Client: The target is a cupin type-2 domain-containing protein from Oscillatoriophycideae: MSQFFPNYELVQLGSGIELKVFNCQDTIFQFASVEPNAQLESHQHRESQLGMILNGSLVMDLNGNKTLMQPLSHVYVAESNLLHGASNPLPQMTTSFDLKRITDDSETSILKLLPDEDTITNLPCQSVTGTWFKISIIKIPSGCPIPSHQSEQAEIGFILNGELQITIDNEEQCLNSDQIYYAPSQVLHQGNNLSNQEIYLIKILI

The starting design is a 74-residue minibinder: DFDSDDEDDKHKLKILKKLFKNNPGATKKIQKDGIKLLKSLVKKDKNTLEIYRALKKFFKKNGLDTEGVAMLLV

Where do they meet?

Consultant: Binder helices 3 and 4 lie against target strands bearing Glu9, Val11, Val21 and Ile28, while helix 1 meets the target loop around Gln44, His45 and Arg46. All structures and binding effects here are computed, not measured.

Client: Binder Glu7 grazes target Gln44 and Asn81. Tell me whether proline in its place affects binding.

Consultant: It seems to: predicted binding improves, and this mutant becomes the parent, the design that new mutations build on. Pro7 rests against target Asn81, and target Arg46 switches its salt bridge from binder Asp45 to Asp6. Proline may steady the start of helix 1.

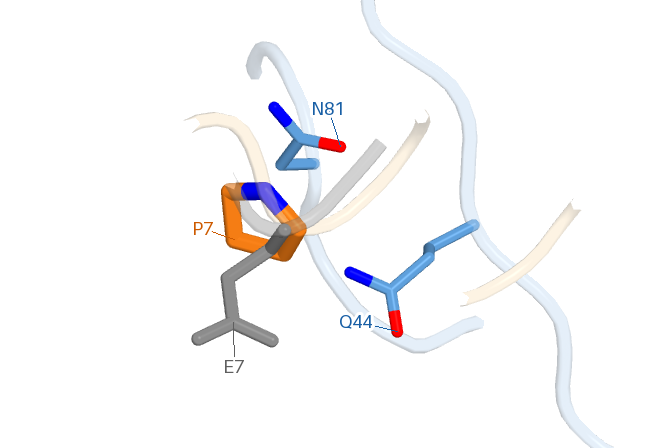
Proline (orange) in place of Glu7 (gray), with target Gln44 and Asn81 (blue). The close-ups each come from a single predicted structure, whose polar contacts are dashed; some don't hold up in repeat predictions, and the text doesn't count them.

Client: Binder Leu73, in helix 4, touches target Val11, and its backbone hydrogen-bonds to target Lys100. Does lysine in its place make the binder stick better?

Consultant: No, predicted binding is far worse. The mutant cannot be placed reliably, so its contacts are unknown; a charge probably suits this nonpolar patch poorly.

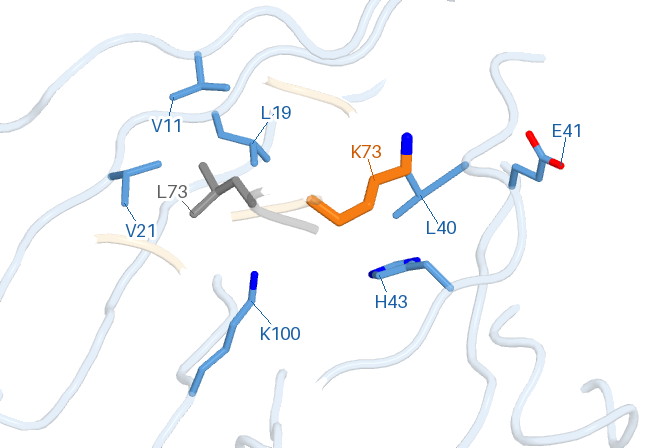
Lysine in place of Leu73, with target Val11, Val21 and Lys100.

Client: Evaluate leucine in place of Val42, a helix 2 residue with no lasting target contact.

Consultant: It probably matches the parent. Leu42 makes no lasting contact either, which may be why. Valine stays.

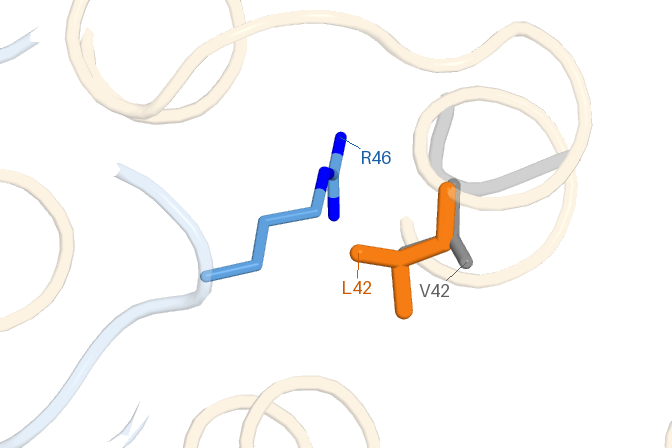
Leucine in place of Val42, with target Arg46.

Client: Which way does affinity move with glycine in place of Ala70, which brushes target Val11, Gln12 and Leu13 from helix 4?

Consultant: It is predicted to stay put, so the parent stands. Gly70 still skims target Val11 and Leu13, suggesting the methyl group adds little.

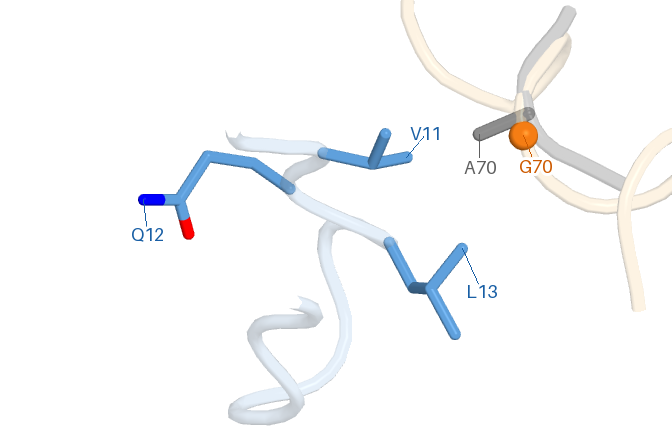
Glycine in place of Ala70, with target Val11, Gln12 and Leu13.

Client: Binder Asp8, in helix 1, touches target His45 and Arg46, hydrogen-bonds to Arg46 and Asn81, and lies near Glu47. Is it correct that glycine in its place outperforms the parent?

Consultant: Correct, by a wide predicted margin, making this the new parent. Gly8 keeps the backbone bond to target Asn81, and binder Asp45 takes back the Arg46 salt bridge. Glycine probably relieves both crowding and repulsion from target Glu47.

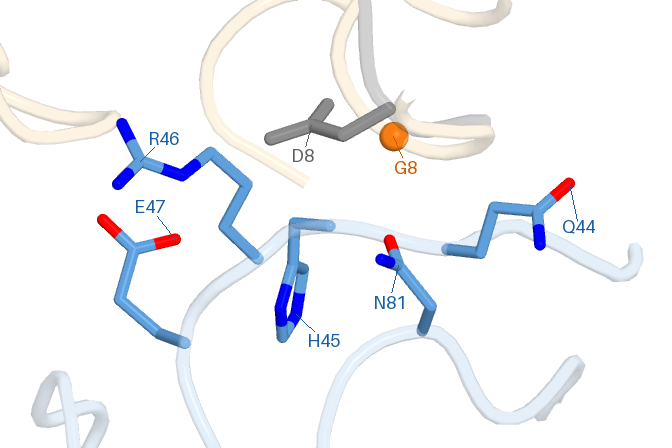
Glycine in place of Asp8, with target His45, Arg46, Glu47 and Asn81.

Client: Binder Leu49, in helix 3, nestles against target Val21, Asn23 and Ile28. Would isoleucine in its place leave binding unaffected?

Consultant: No, predicted binding drops sharply. Ile49 touches the same residues, so contacts don't explain it. Branching nearer the backbone may fit less well.

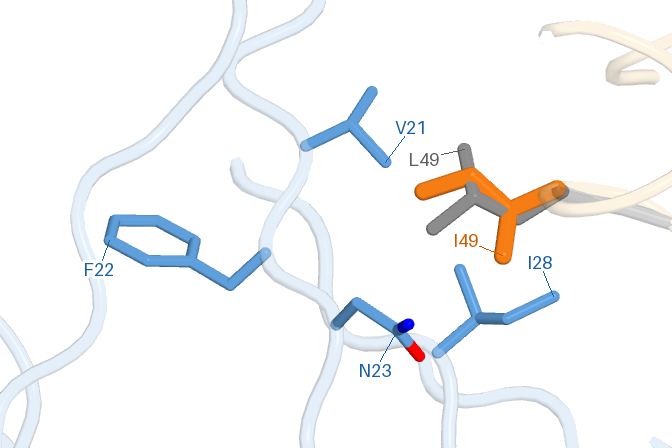
Isoleucine in place of Leu49, with target Val21, Asn23 and Ile28.

Client: Tell me whether binding changes with serine in place of Pro7, methionine in place of Leu49 and threonine in place of Val74. On the target, the proline touches Asn81; the leucine Val21, Asn23 and Ile28; and the terminal valine Leu13, Leu40 and His43.

Consultant: It seems to: modelled binding weakens greatly. Ser7 adds target Gln44, Met49 loses target Asn23, and Thr74 loses target Leu40. Looser packing is plausible, but no single mutation can be blamed.

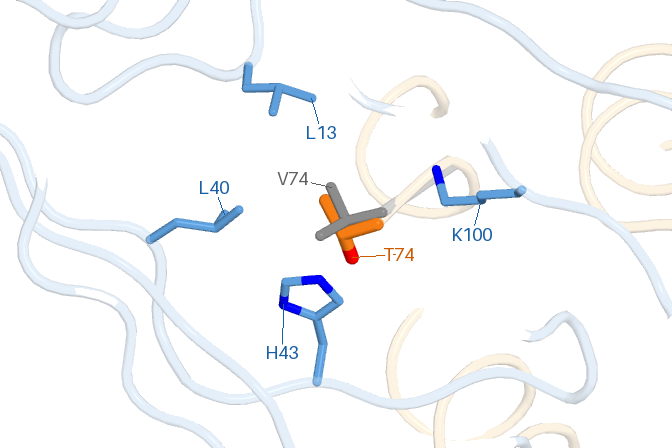
Threonine in place of Val74, with target Leu13, Leu40 and His43.

Client: Binder Gly8 contacts only target Asn81, through its backbone. Does histidine in its place make the binder stick better?

Consultant: No, predicted binding is much worse. His8 reaches target His45 and hydrogen-bonds to Arg46, but binder Asp6 and Pro7 lose target Asn81. The ring probably displaces its neighbors.

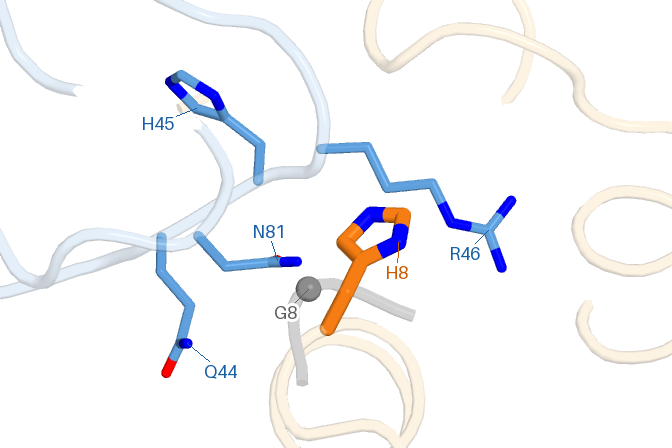
Histidine in place of Gly8, with target His45, Arg46 and Asn81.

Client: Evaluate isoleucine in place of Asp6, a loop residue that leans on target Arg46 and hydrogen-bonds to Asn81.

Consultant: It is expected to match the parent, which stays. Ile6 keeps the Arg46 contact without the hydrogen bond, so that bond appears dispensable.

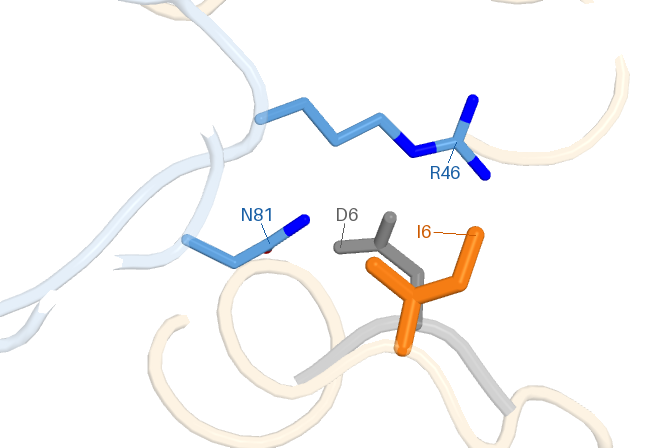
Isoleucine in place of Asp6, with target Arg46 and Asn81.

Client: Which way does affinity move with glutamine in place of Asp6, arginine in place of Lys18 and glycine in place of Ala70? Asp6 holds target Arg46 and Asn81, Lys18 in helix 1 has no stable partner, and Ala70 only skims the target.

Consultant: Upward, in the predictions, and all three enter the parent. Gln6 keeps both contacts, Arg18 forms a salt bridge with target Glu41, and Gly70 remains peripheral. Binder Met71 gains target Leu40 and Glu41, and binder Leu73 gains target Val21. The bridge and added packing may both help, though the credit cannot be assigned.

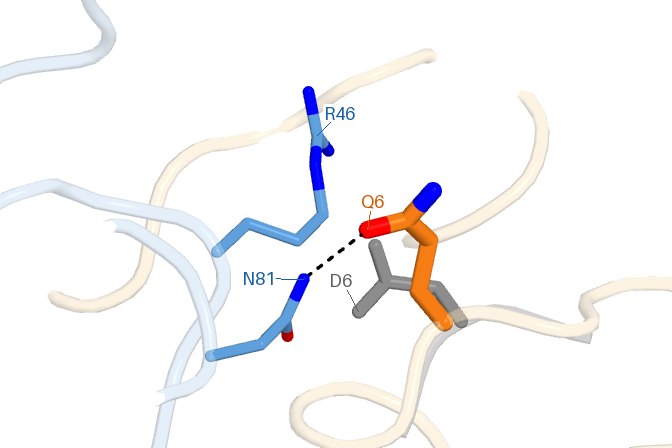
Glutamine in place of Asp6, with target Arg46 and Asn81.

Client: Is it correct that tryptophan in place of Leu73, now contacting target Val11, Val21 and Lys100, outperforms the parent?

Consultant: Incorrect; it is predicted to fall far short. Trp73 trades target Val11 for Ile28 and a hydrogen bond to Gln30. Binder Asn47 loses target Ile28, and binder Tyr52 its bond to target Glu9. The bulky ring probably disturbs the surrounding fit.

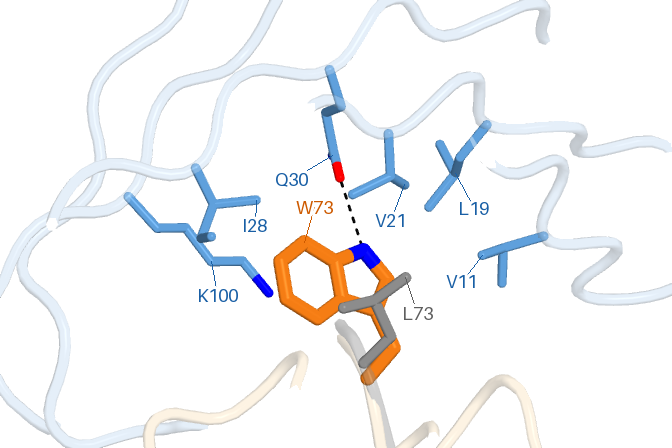
Tryptophan in place of Leu73, with target Val11, Val21, Ile28 and Gln30.

Client: Binder His11, in helix 1, lies against target His43 and Gln44. Would tyrosine in its place leave binding unaffected?

Consultant: Yes, predicted binding is essentially unchanged, and histidine stays. Tyr11 keeps both contacts and adds a hydrogen bond to target Glu41, which may merely replace bonds to water.

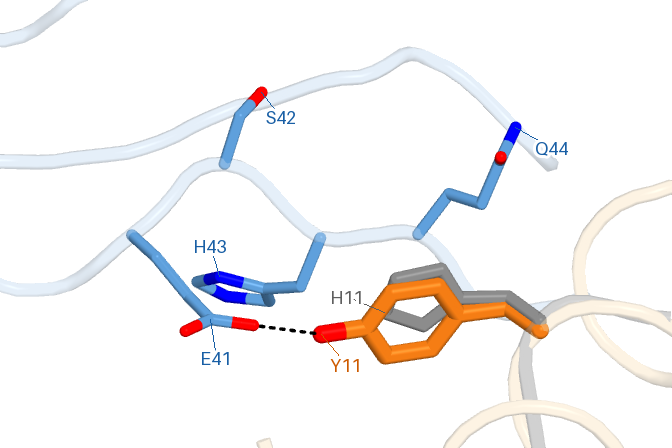
Tyrosine in place of His11, with target Glu41, His43 and Gln44.

Client: Tell me whether binding changes with histidine in place of Pro7, leucine in place of Gly8 and tyrosine in place of His11. The first two positions contact target Asn81, the third target His43 and Gln44.

Consultant: It seems to: predicted binding weakens. Tyr11 keeps its packing, but binder Gln6, His7 and Leu8 lose their hold. Since tyrosine alone is neutral, the other two mutations are likelier causes.

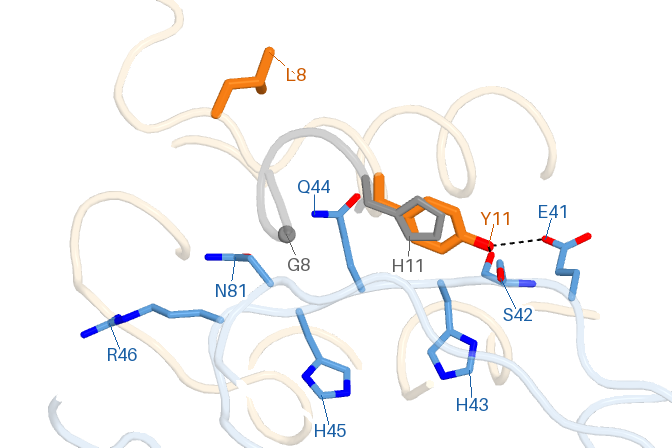
Tyrosine in place of His11 and leucine in place of Gly8, with target His43, Gln44 and Asn81.

Client: Binder Thr48, in helix 3, hydrogen-bonds to target Glu47 through backbone and side chain. Does phenylalanine in its place make the binder stick better?

Consultant: No, computed binding is worse. Phe48 presses against target His45, Glu47 and Lys100 but loses both bonds, which the packing apparently cannot replace.

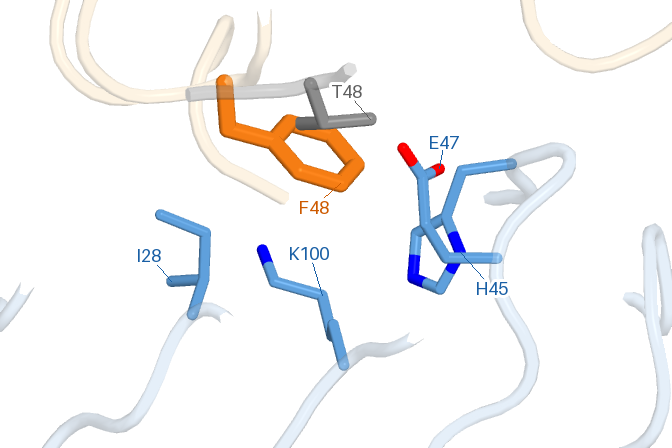
Phenylalanine in place of Thr48, with target His45, Glu47 and Lys100.

Client: Evaluate glycine in place of Asp45, the loop residue salt-bridged to target Arg46.

Consultant: It probably matches the parent, which is retained. Gly45 hardly reaches Arg46, suggesting the bridge contributes little.

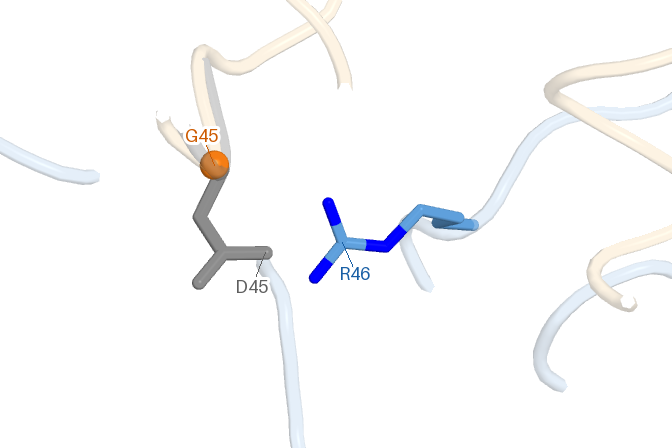
Glycine in place of Asp45, with target Arg46.

Client: Which way does affinity move with glycine in place of Asp45, glutamine in place of Met71 and alanine in place of Leu73? On the target, the aspartate pairs with Arg46, the methionine touches Leu40 and Glu41, and the leucine Val11, Val21 and Lys100.

Consultant: Nowhere much, by prediction, so the parent stands. Gly45 just brushes target Arg46, Gln71 grazes target Leu13, and Ala73 keeps only its backbone bond to target Lys100. The contacts don't explain why these losses are tolerated.

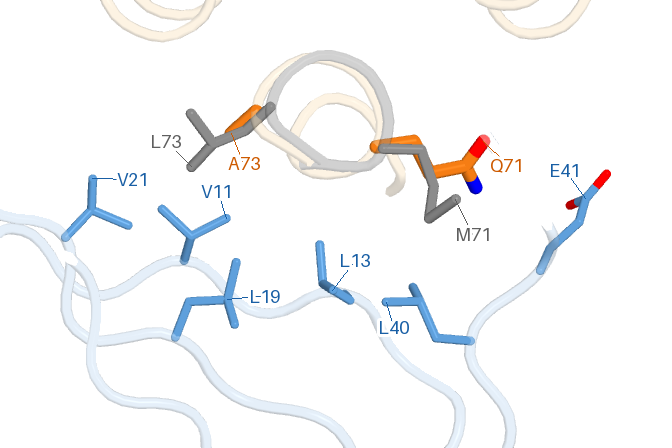
Alanine in place of Leu73 and glutamine in place of Met71, with target Val11, Val21, Leu40 and Glu41.

Client: Is it correct that asparagine in place of Arg53, salt-bridged from helix 3 to target Glu9, outperforms the parent?

Consultant: Incorrect; predicted performance is on par. Asn53 scarcely reaches Glu9, but binder Tyr52 and Lys56 still engage it, which may suffice.

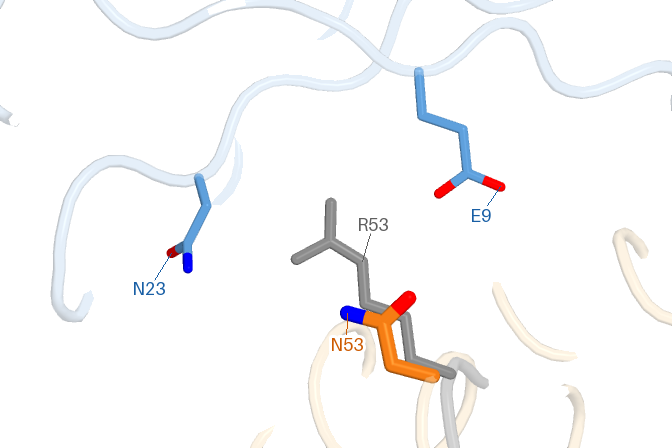
Asparagine in place of Arg53, with target Glu9 and Asn23.

Client: Which design comes out best overall?

Consultant: The parent carrying Gln6, Pro7, Gly8, Arg18 and Gly70, predicted to bind far better than the start: DFDSDQPGDKHKLKILKRLFKNNPGATKKIQKDGIKLLKSLVKKDKNTLEIYRALKKFFKKNGLDTEGVGMLLV

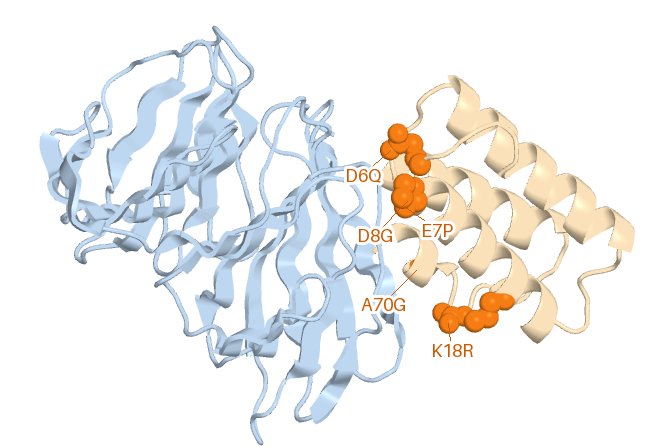
The final complex, with the target pale blue, the binder pale orange and side chains differing from the start as orange spheres.

Client: What does this target want from a binder?

Consultant: Beside target Arg46 and Asn81, the predictions favor proline at binder position 7 and, especially, glycine at 8. Against the target's strands they favor nonpolar side chains: leucine specifically at 49, leucine at 73, where alanine is tolerated in combination, and possibly valine at 74. They also favor Thr48 hydrogen-bonding to target Glu47, and perhaps Arg18 pairing with target Glu41, whereas the salt bridges from binder Asp45 and Arg53 each look optional. They argue against aspartate or bulk at 8, phenylalanine at 48, isoleucine at 49, and lysine or tryptophan at 73.